The target was the type II toxin-antitoxin system RelB/DinJ family antitoxin from Enterobacteriaceae.

Target sequence: MMATINVRIDDEIKMTADEVLKNLDVSQTQAITAFYQYIAENKKLPFTALMSFKTQDDLLKTFNDILSEALAIALNLQVWINKSDIIDGKIIQKYYRRLDSYYSSAKEQLNFLESRTKAAQVLNALNKILTVIVDFSNFGYGYEQVKISHPEKKEFESSLFDFENRLKDSL

Starting nanobody sequence: QLQLVESGGGLVQAGGSMRLSCAASRNLRDYRAGWHRQAPGKQRELVAKITSYGINYADSVKGRFTISRDNTKNTVYLQMNSLKVEDTAVYYCAALEHGDRPAYWGQGTQVTVSS

The predicted pose of the binder on its target:
Amino acid sequence: MMATINVRIDDEIKMTADEVLKNLDVSQTQAITAFYQYIAENKKLPFTALMSFKTQDDLLKTFNDILSEALAIALNLQVWINKSDIIDGKIIQKYYRRLDSYYSSAKEQLNFLESRTKAAQVLNALNKILTVIVDFSNFGYGYEQVKISHPEKKEFESSLFDFENRLKDSL
Amino acid sequence: QLQLVESGGGLVQAGGSMRLSCAASRNLRDYRAGWHRQAPGKQRELVAKITSYGINYADSVKGRFTISRDNTKNTVYLQMNSLKVEDTAVYYCAALEHGDRPAYWGQGTQVTVSS
Repeated sequence: MMATINVRIDDEIKMTADEVLKNLDVSQTQAITAFYQYIAENKKLPFTALMSFKTQDDLLKTFNDILSEALAIALNLQVWINKSDIIDGKIIQKYYRRLDSYYSSAKEQLNFLESRTKAAQVLNALNKILTVIVDFSNFGYGYEQVKISHPEKKEFESSLFDFENRLKDSL
Repeated sequence: QLQLVESGGGLVQAGGSMRLSCAASRNLRDYRAGWHRQAPGKQRELVAKITSYGINYADSVKGRFTISRDNTKNTVYLQMNSLKVEDTAVYYCAALEHGDRPAYWGQGTQVTVSS
């Protein structure tokens, strides 16, 4: 009916965790049971716990893979922008949502990297691209026609070049 | 969350003027802002925006409408002059913090221009 869990935990980690649980008025049993219930119900580990099982090299590779996909998406958007001065705003919105999703995923990964300075700079370059898209997409509402001025196209090209170069330097 | 509240709408005669205000619950300094409108049975359209590259207006309002910002009051304005019946719409204030989707929108204020 009842099962037991027996684990060895670093003394300082256990002491710190026990202190936090006490302050939350949560027993060790309650905490471990809730964790197992989460796994059983969701058929996955909580995101934060999953990250603890990965090496720094694995985390950096995941981070760079996410941003490499974002670069490919941004390069495809540039093709659309270069075809015409007037573009379907729903297309721009679709690209923006994809890029923003990759940005958010990379930002979460950044929290788990021990060496963050260069990674943060690459992420900030992607953030600049997102800002430029917002500016020319009229707040991304999905208008049928969006007119993109030459200065706006040039700023997008410049932000994309900066992002690409910073990502290459990070790889 | 950022909240935006429009005010200043109402009934006005053609040729008249009206000023819309959009009060923000927080500092707008780091936000881009704009005014949009939607007439009955029509798709929402951009009226005016403040961006990194300055101020842009829809062709239909250029020369008649002016967008401005007062960061000390956290307010964005739309001054509408030489109003036409075609300007009748619900006017929405929008603001976008970098990277946020969707943008923050007000509930809208009705502007009715009578002939």

All structures and effects described here are a structural model's predictions, plausible but untested by experiment.

The first mutant combined R32Q in the binder's CDR1 loop with T51Y in CDR2. R32 had formed a salt bridge with target D135 and rested against target F139, while T51 also leaned on D135. Introducing the pair lowered the binder's predicted affinity. The mutant could not be placed reliably on the target, so its contacts were unknown. Losing the positive charge beside D135 or crowding it with tyrosine could each have hurt.

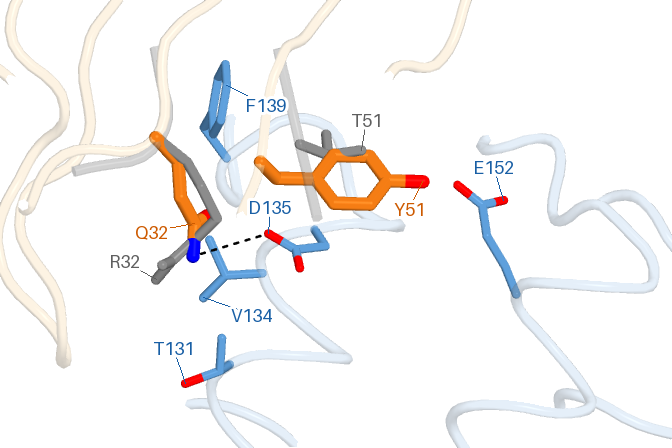
R32Q and T51Y near target D135 and F139, with old side chains in gray, new ones in orange and target residues in blue. Throughout, dashed lines are the polar contacts of just the one model drawn; only those that persist from model to model count as bonds in the text.

R32F and K49E were then made on the starting design. Besides R32, this replaced a CDR2 lysine that hydrogen-bonded to target N138 and the backbone of target D135. The edits rendered the binder less potent at binding in the model, with no trustworthy arrangement of the complex. Trading two positive charges for a ring and an acid probably suited this acidic patch poorly.

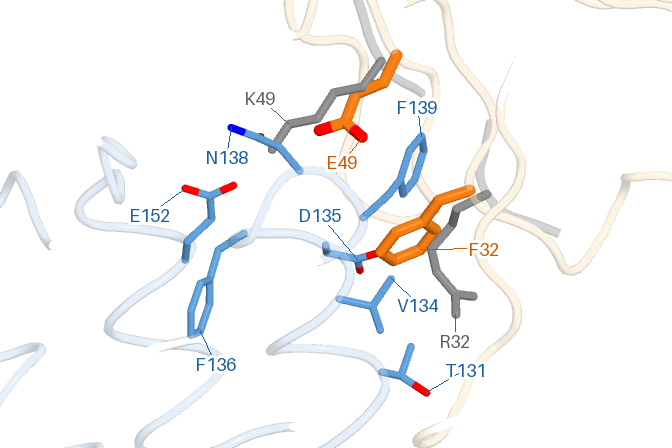
K49E and R32F, overlaid on the earlier pose, near target D135, N138 and F139.

Next came S52D in CDR2 and H98G in CDR3. S52 had hydrogen-bonded to target D135, whereas H98 only grazed target N127. Predicted binding went down, and the binder's position became uncertain. An aspartate facing D135 could have been repelled, though the glycine might also have loosened CDR3.

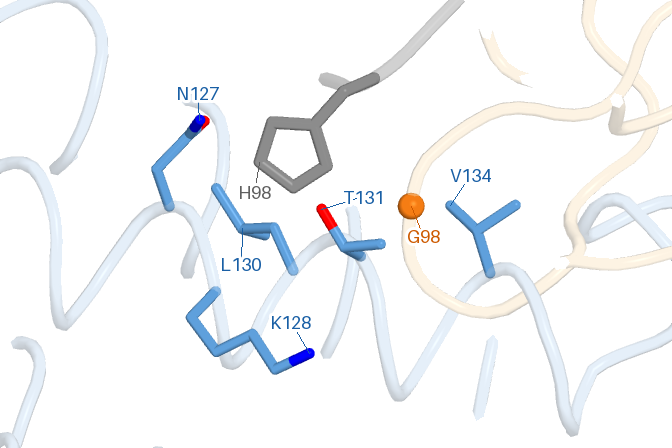
H98G, overlaid on the earlier pose, near target N127, K128 and T131.

R32H and A33Y changed neighbors in CDR1: the arginine paired with target D135 and an alanine at the fringe of target F139. This mutant showed a loss of predicted affinity and gave no dependable structure. Histidine is shorter than arginine and mostly neutral, and tyrosine needs much more room than alanine, so either could have been responsible.

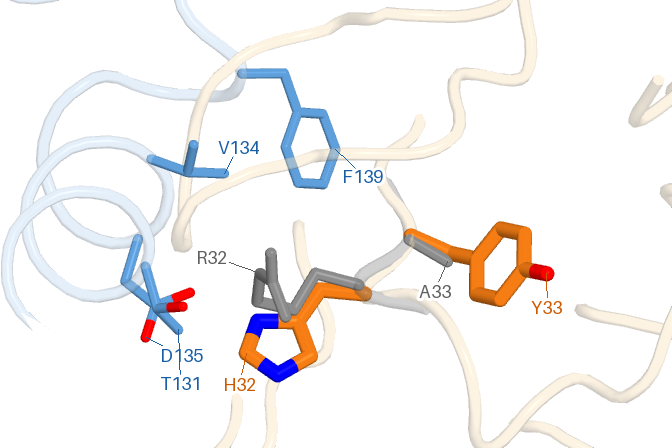
R32H and A33Y, overlaid on the earlier pose, near target D135 and F139.

Within CDR2, K49N replaced the lysine bonded to target D135 and N138, and Y53R replaced a ring lying against target E155. With these edits, the modelled complex seemed more loosely bound. Its geometry was unresolved, but asparagine may have been too short to reach the lysine's partners.

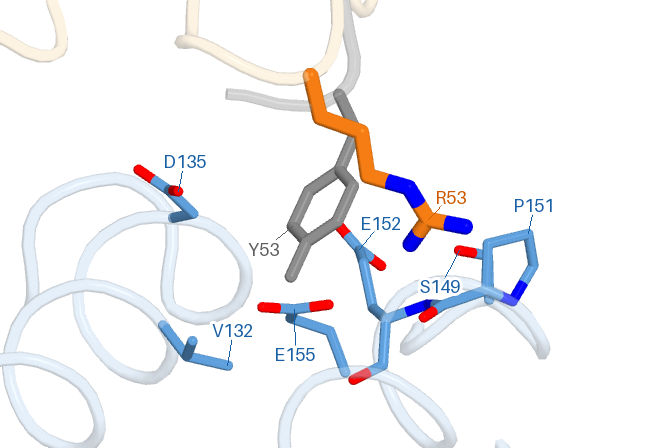
Y53R, overlaid on the earlier pose, near target E152 and E155.

R101L changed a single CDR3 residue that had only brushed target Y96 and D100. With leucine in place, the binder was predicted to roughly match the best design so far, still the starting sequence. L101 made only glancing contact with target Y96 and V134, suggesting that neither side chain contributed much in this setting. The edit was not kept.

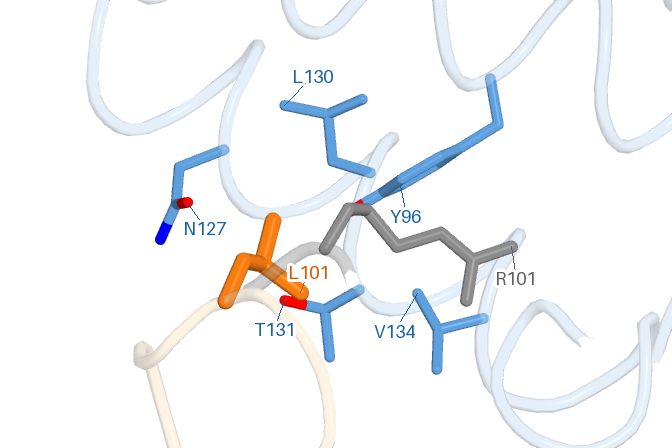
R101L near target Y96 and V134, with the old binder overlaid on the new pose.

Another CDR1 mutant paired R32K, at the salt bridge to target D135, with G34S, where glycine scarcely reached target F139. Introducing these edits reduced computed affinity and left the binding mode unclear. Lysine kept the charge, so perhaps arginine's shape mattered too, or perhaps serine did not fit.

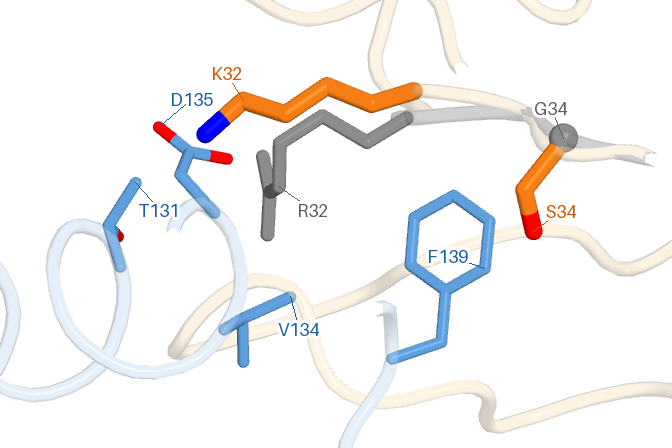
R32K and G34S, overlaid on the earlier pose, near target D135 and F139.

R32Y and H98T replaced the same arginine and the histidine that skimmed target N127. The pair was predicted to make the binder less potent at binding. No reliable contacts could be read, but tyrosine could not have supplied a salt bridge to target D135, a plausible cause.

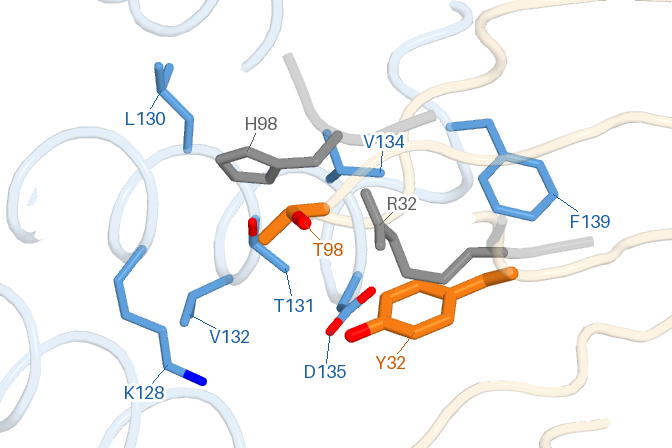
H98T and R32Y, overlaid on the earlier pose, near target T131, D135 and F139.

K49S shortened the side chain that reached target D135 and N138, while D100L replaced a binder CDR3 aspartate lightly touching target Y96. Binding went down in the prediction, with no settled placement, and the starting design stayed on top. Serine probably could not span the lysine's distance, although the leucine's effect was not separated out.

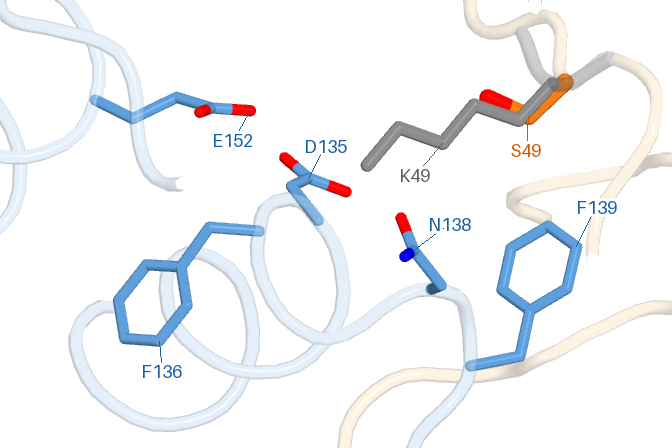
K49S, overlaid on the earlier pose, near target D135, N138 and E152.

The next mutant carried A94V and R101E, both in CDR3. A94 had sat against target F139, and R101 had made faint contact with target Y96 and D100. The result was a gain in predicted affinity, and this became the best design so far. V94 still met F139, while E101 had no stable partner. Elsewhere, binder Q43 gained a hydrogen bond to target E144, and binder S52 a backbone hydrogen bond to target D135. Valine may have filled the space beside the aromatic ring better, but neither edit was tested alone.

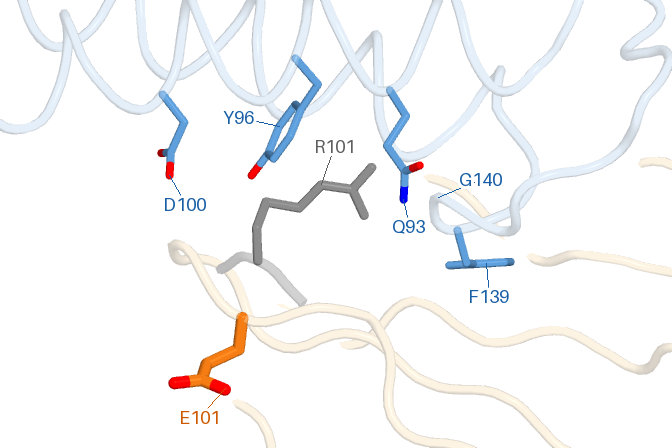
R101E near target Y96, D100 and G140.

Y53A and E101L were added to that design. There, Y53 had contacted target D135 and E152 and hydrogen-bonded to the latter, while E101 had been unengaged. With both edits, the modelled complex seemed more tightly bound, and both were carried forward. A53 still touched E152, and L101 settled against target Y96, V134 and G140. Binder T51 also reached target F139, and binder S52 hydrogen-bonded to target E155. Covering a nonpolar patch with leucine likely helped, but since leucine had made little difference earlier, any benefit may have depended on V94 or A53.

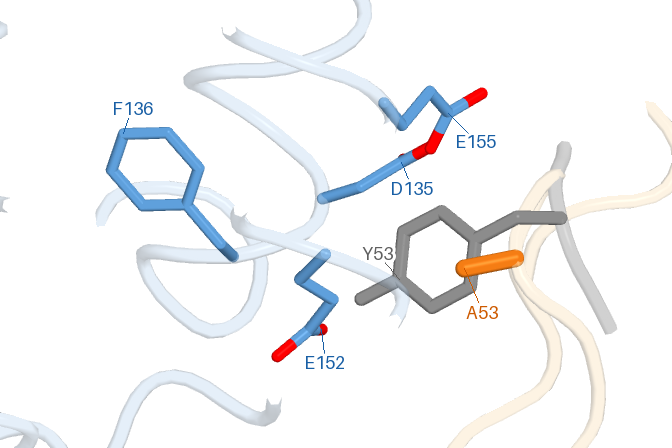
Y53A near target D135, E152 and E155.

K49H was tried alone on the updated binder. By now K49 had a salt bridge to target E152 and contact with target F139, alongside its hydrogen bonds to target N138 and the D135 backbone. With histidine in place, the binder was predicted to fall far short of the best design so far. H49 kept only the F139 contact, and the binder shifted, losing the packing of its R32 against D135 and its T51 against F139. Lysine's reach and charge apparently held this network together, and it was retained.

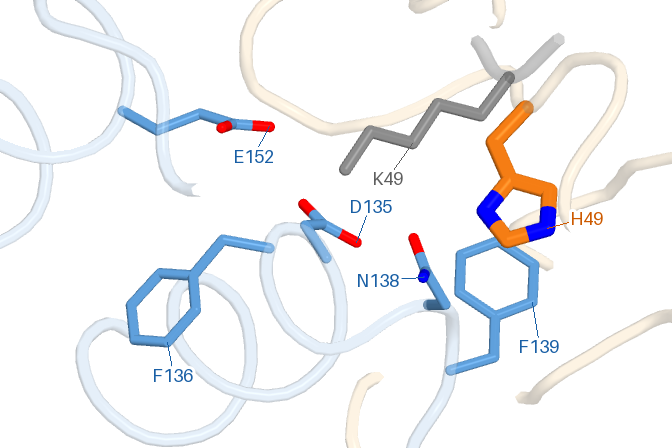
K49H near target D135, N138, F139 and E152.

G99K put a long, positive side chain in CDR3, where glycine had hardly met target T131. Introducing it raised predicted affinity, and the edit was kept. K99 formed a salt bridge with target D100, made a backbone hydrogen bond to target Y96 and lay along target Y103, N127 and L130. Its charged tip and hydrocarbon stem both seemed useful, enough to outweigh two likely costs: binder S52 lost its hydrogen bond to target D135, and the binder's own D100 came close to the like-charged target D100.

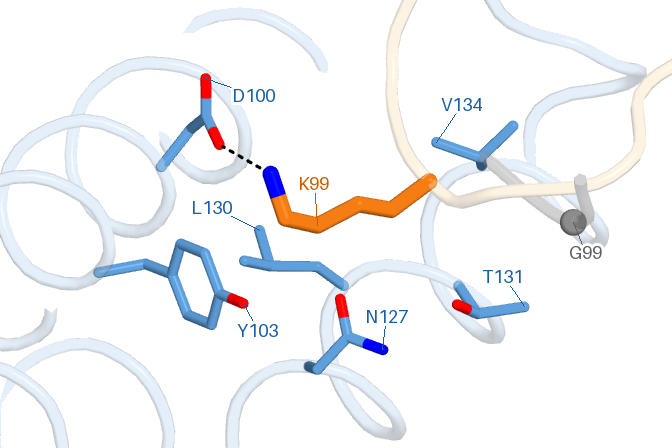
G99K near target D100, Y103, N127 and L130, with the old binder overlaid on the new pose.

On this background, R32N replaced the arginine that bridged to target D135 and packed against it and F139, and L101Y replaced the leucine covering target Y96, V134 and G140. The edits rendered the binder far less potent at binding in the model. N32 still touched F139 but offered D135 only a hydrogen bond. Y101 kept the leucine's contacts and added a hydrogen bond to the G140 backbone, and the two D100 residues moved apart. The lost salt bridge was the likeliest cause, though tyrosine's bulk may have contributed.

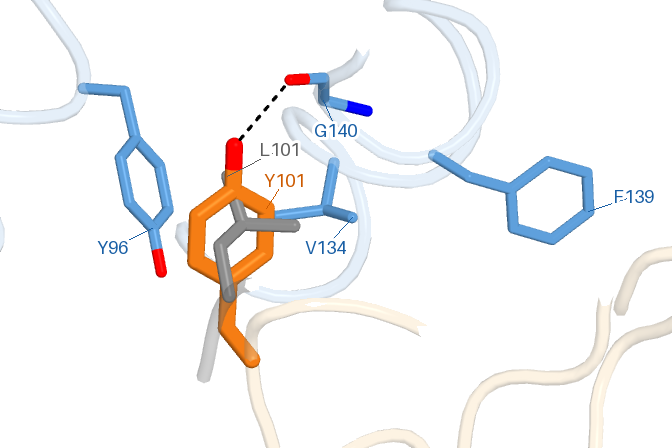
L101Y near target Y96, V134 and G140.

R32H, made alone on the G99K design, changed that same partner of target D135 and F139. Computed binding went down. H32 packed against both residues and hydrogen-bonded to D135, but made no salt bridge. The two D100 residues separated, while binder K62 approached the like-charged target K147. A hydrogen bond appeared to be an incomplete substitute for arginine's charge pairing, so R32 stayed.

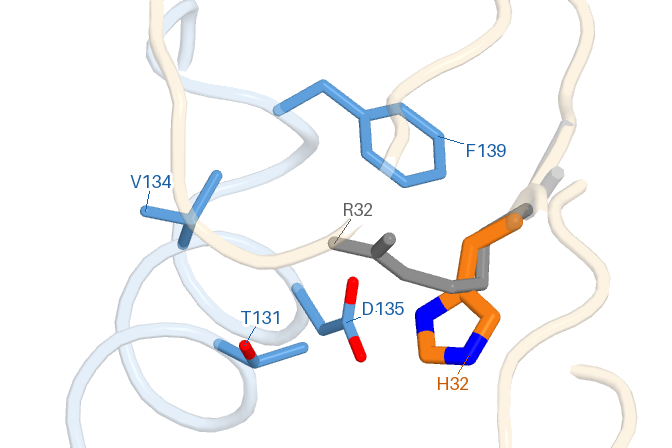
R32H near target D135 and F139.

S52E and L101E put acids in place of a serine hydrogen-bonded to target E155 and the leucine on target Y96, V134 and G140. This mutant showed a large loss of predicted affinity against the best design so far. E52 formed a salt bridge with target K128 instead, E101 held no lasting contact, and binder K99 lost its backbone bond to Y96. Glutamate at 101 had been tolerated earlier, so the damage may have come from giving up leucine's now established packing, from placing E52 near target D135 and E155, or both.

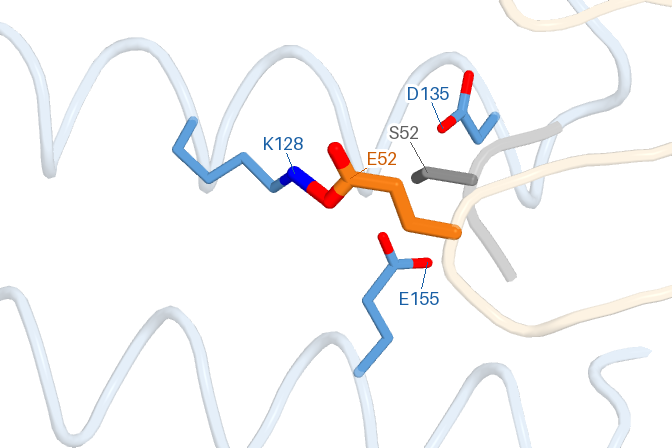
S52E near target K128, D135 and E155.

The top-ranked design was the G99K mutant, which differed from the start by Y53A, A94V, G99K and R101L. It was predicted to bind far better than the start, and its interface was modelled with confidence.

Final sequence: QLQLVESGGGLVQAGGSMRLSCAASRNLRDYRAGWHRQAPGKQRELVAKITSAGINYADSVKGRFTISRDNTKNTVYLQMNSLKVEDTAVYYCVALEHKDLPAYWGQGTQVTVSS

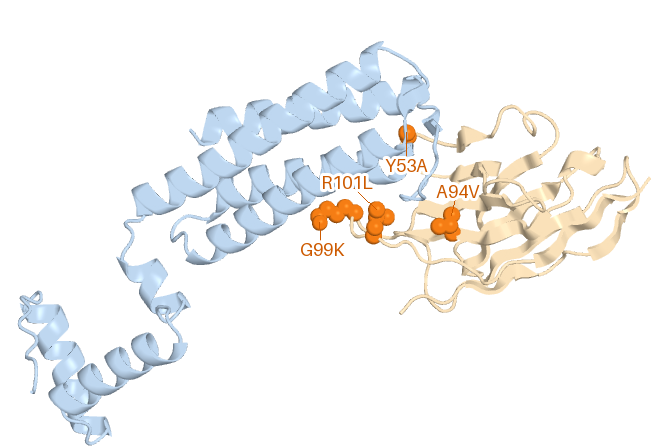
The whole final complex, with the target in pale blue, the binder in pale orange and side chains that differ from the start as orange spheres.

The predictions favored long, positive side chains facing this target's acids: binder R32 at target D135, K49 at target E152 and its neighbors D135 and N138, and K99 at target D100. Each was supported by a single-edit comparison. On the less direct evidence of paired edits, they also favored nonpolar valine at binder position 94 against target F139, leucine at 101 over target Y96, V134 and G140, and small residues at 52 and 53 beside target E155 and E152. The unedited framework contributed too, with binder H36 and L46 meeting target N138 and Y143, and binder R44 and W105 resting on target Y141.

The clearest thing to avoid was replacing binder R32 or K49, since every mutant that did so had weaker predicted binding. An acid at binder position 52 also looked unfavorable, even when it made a salt bridge of its own, although it was never tested alone.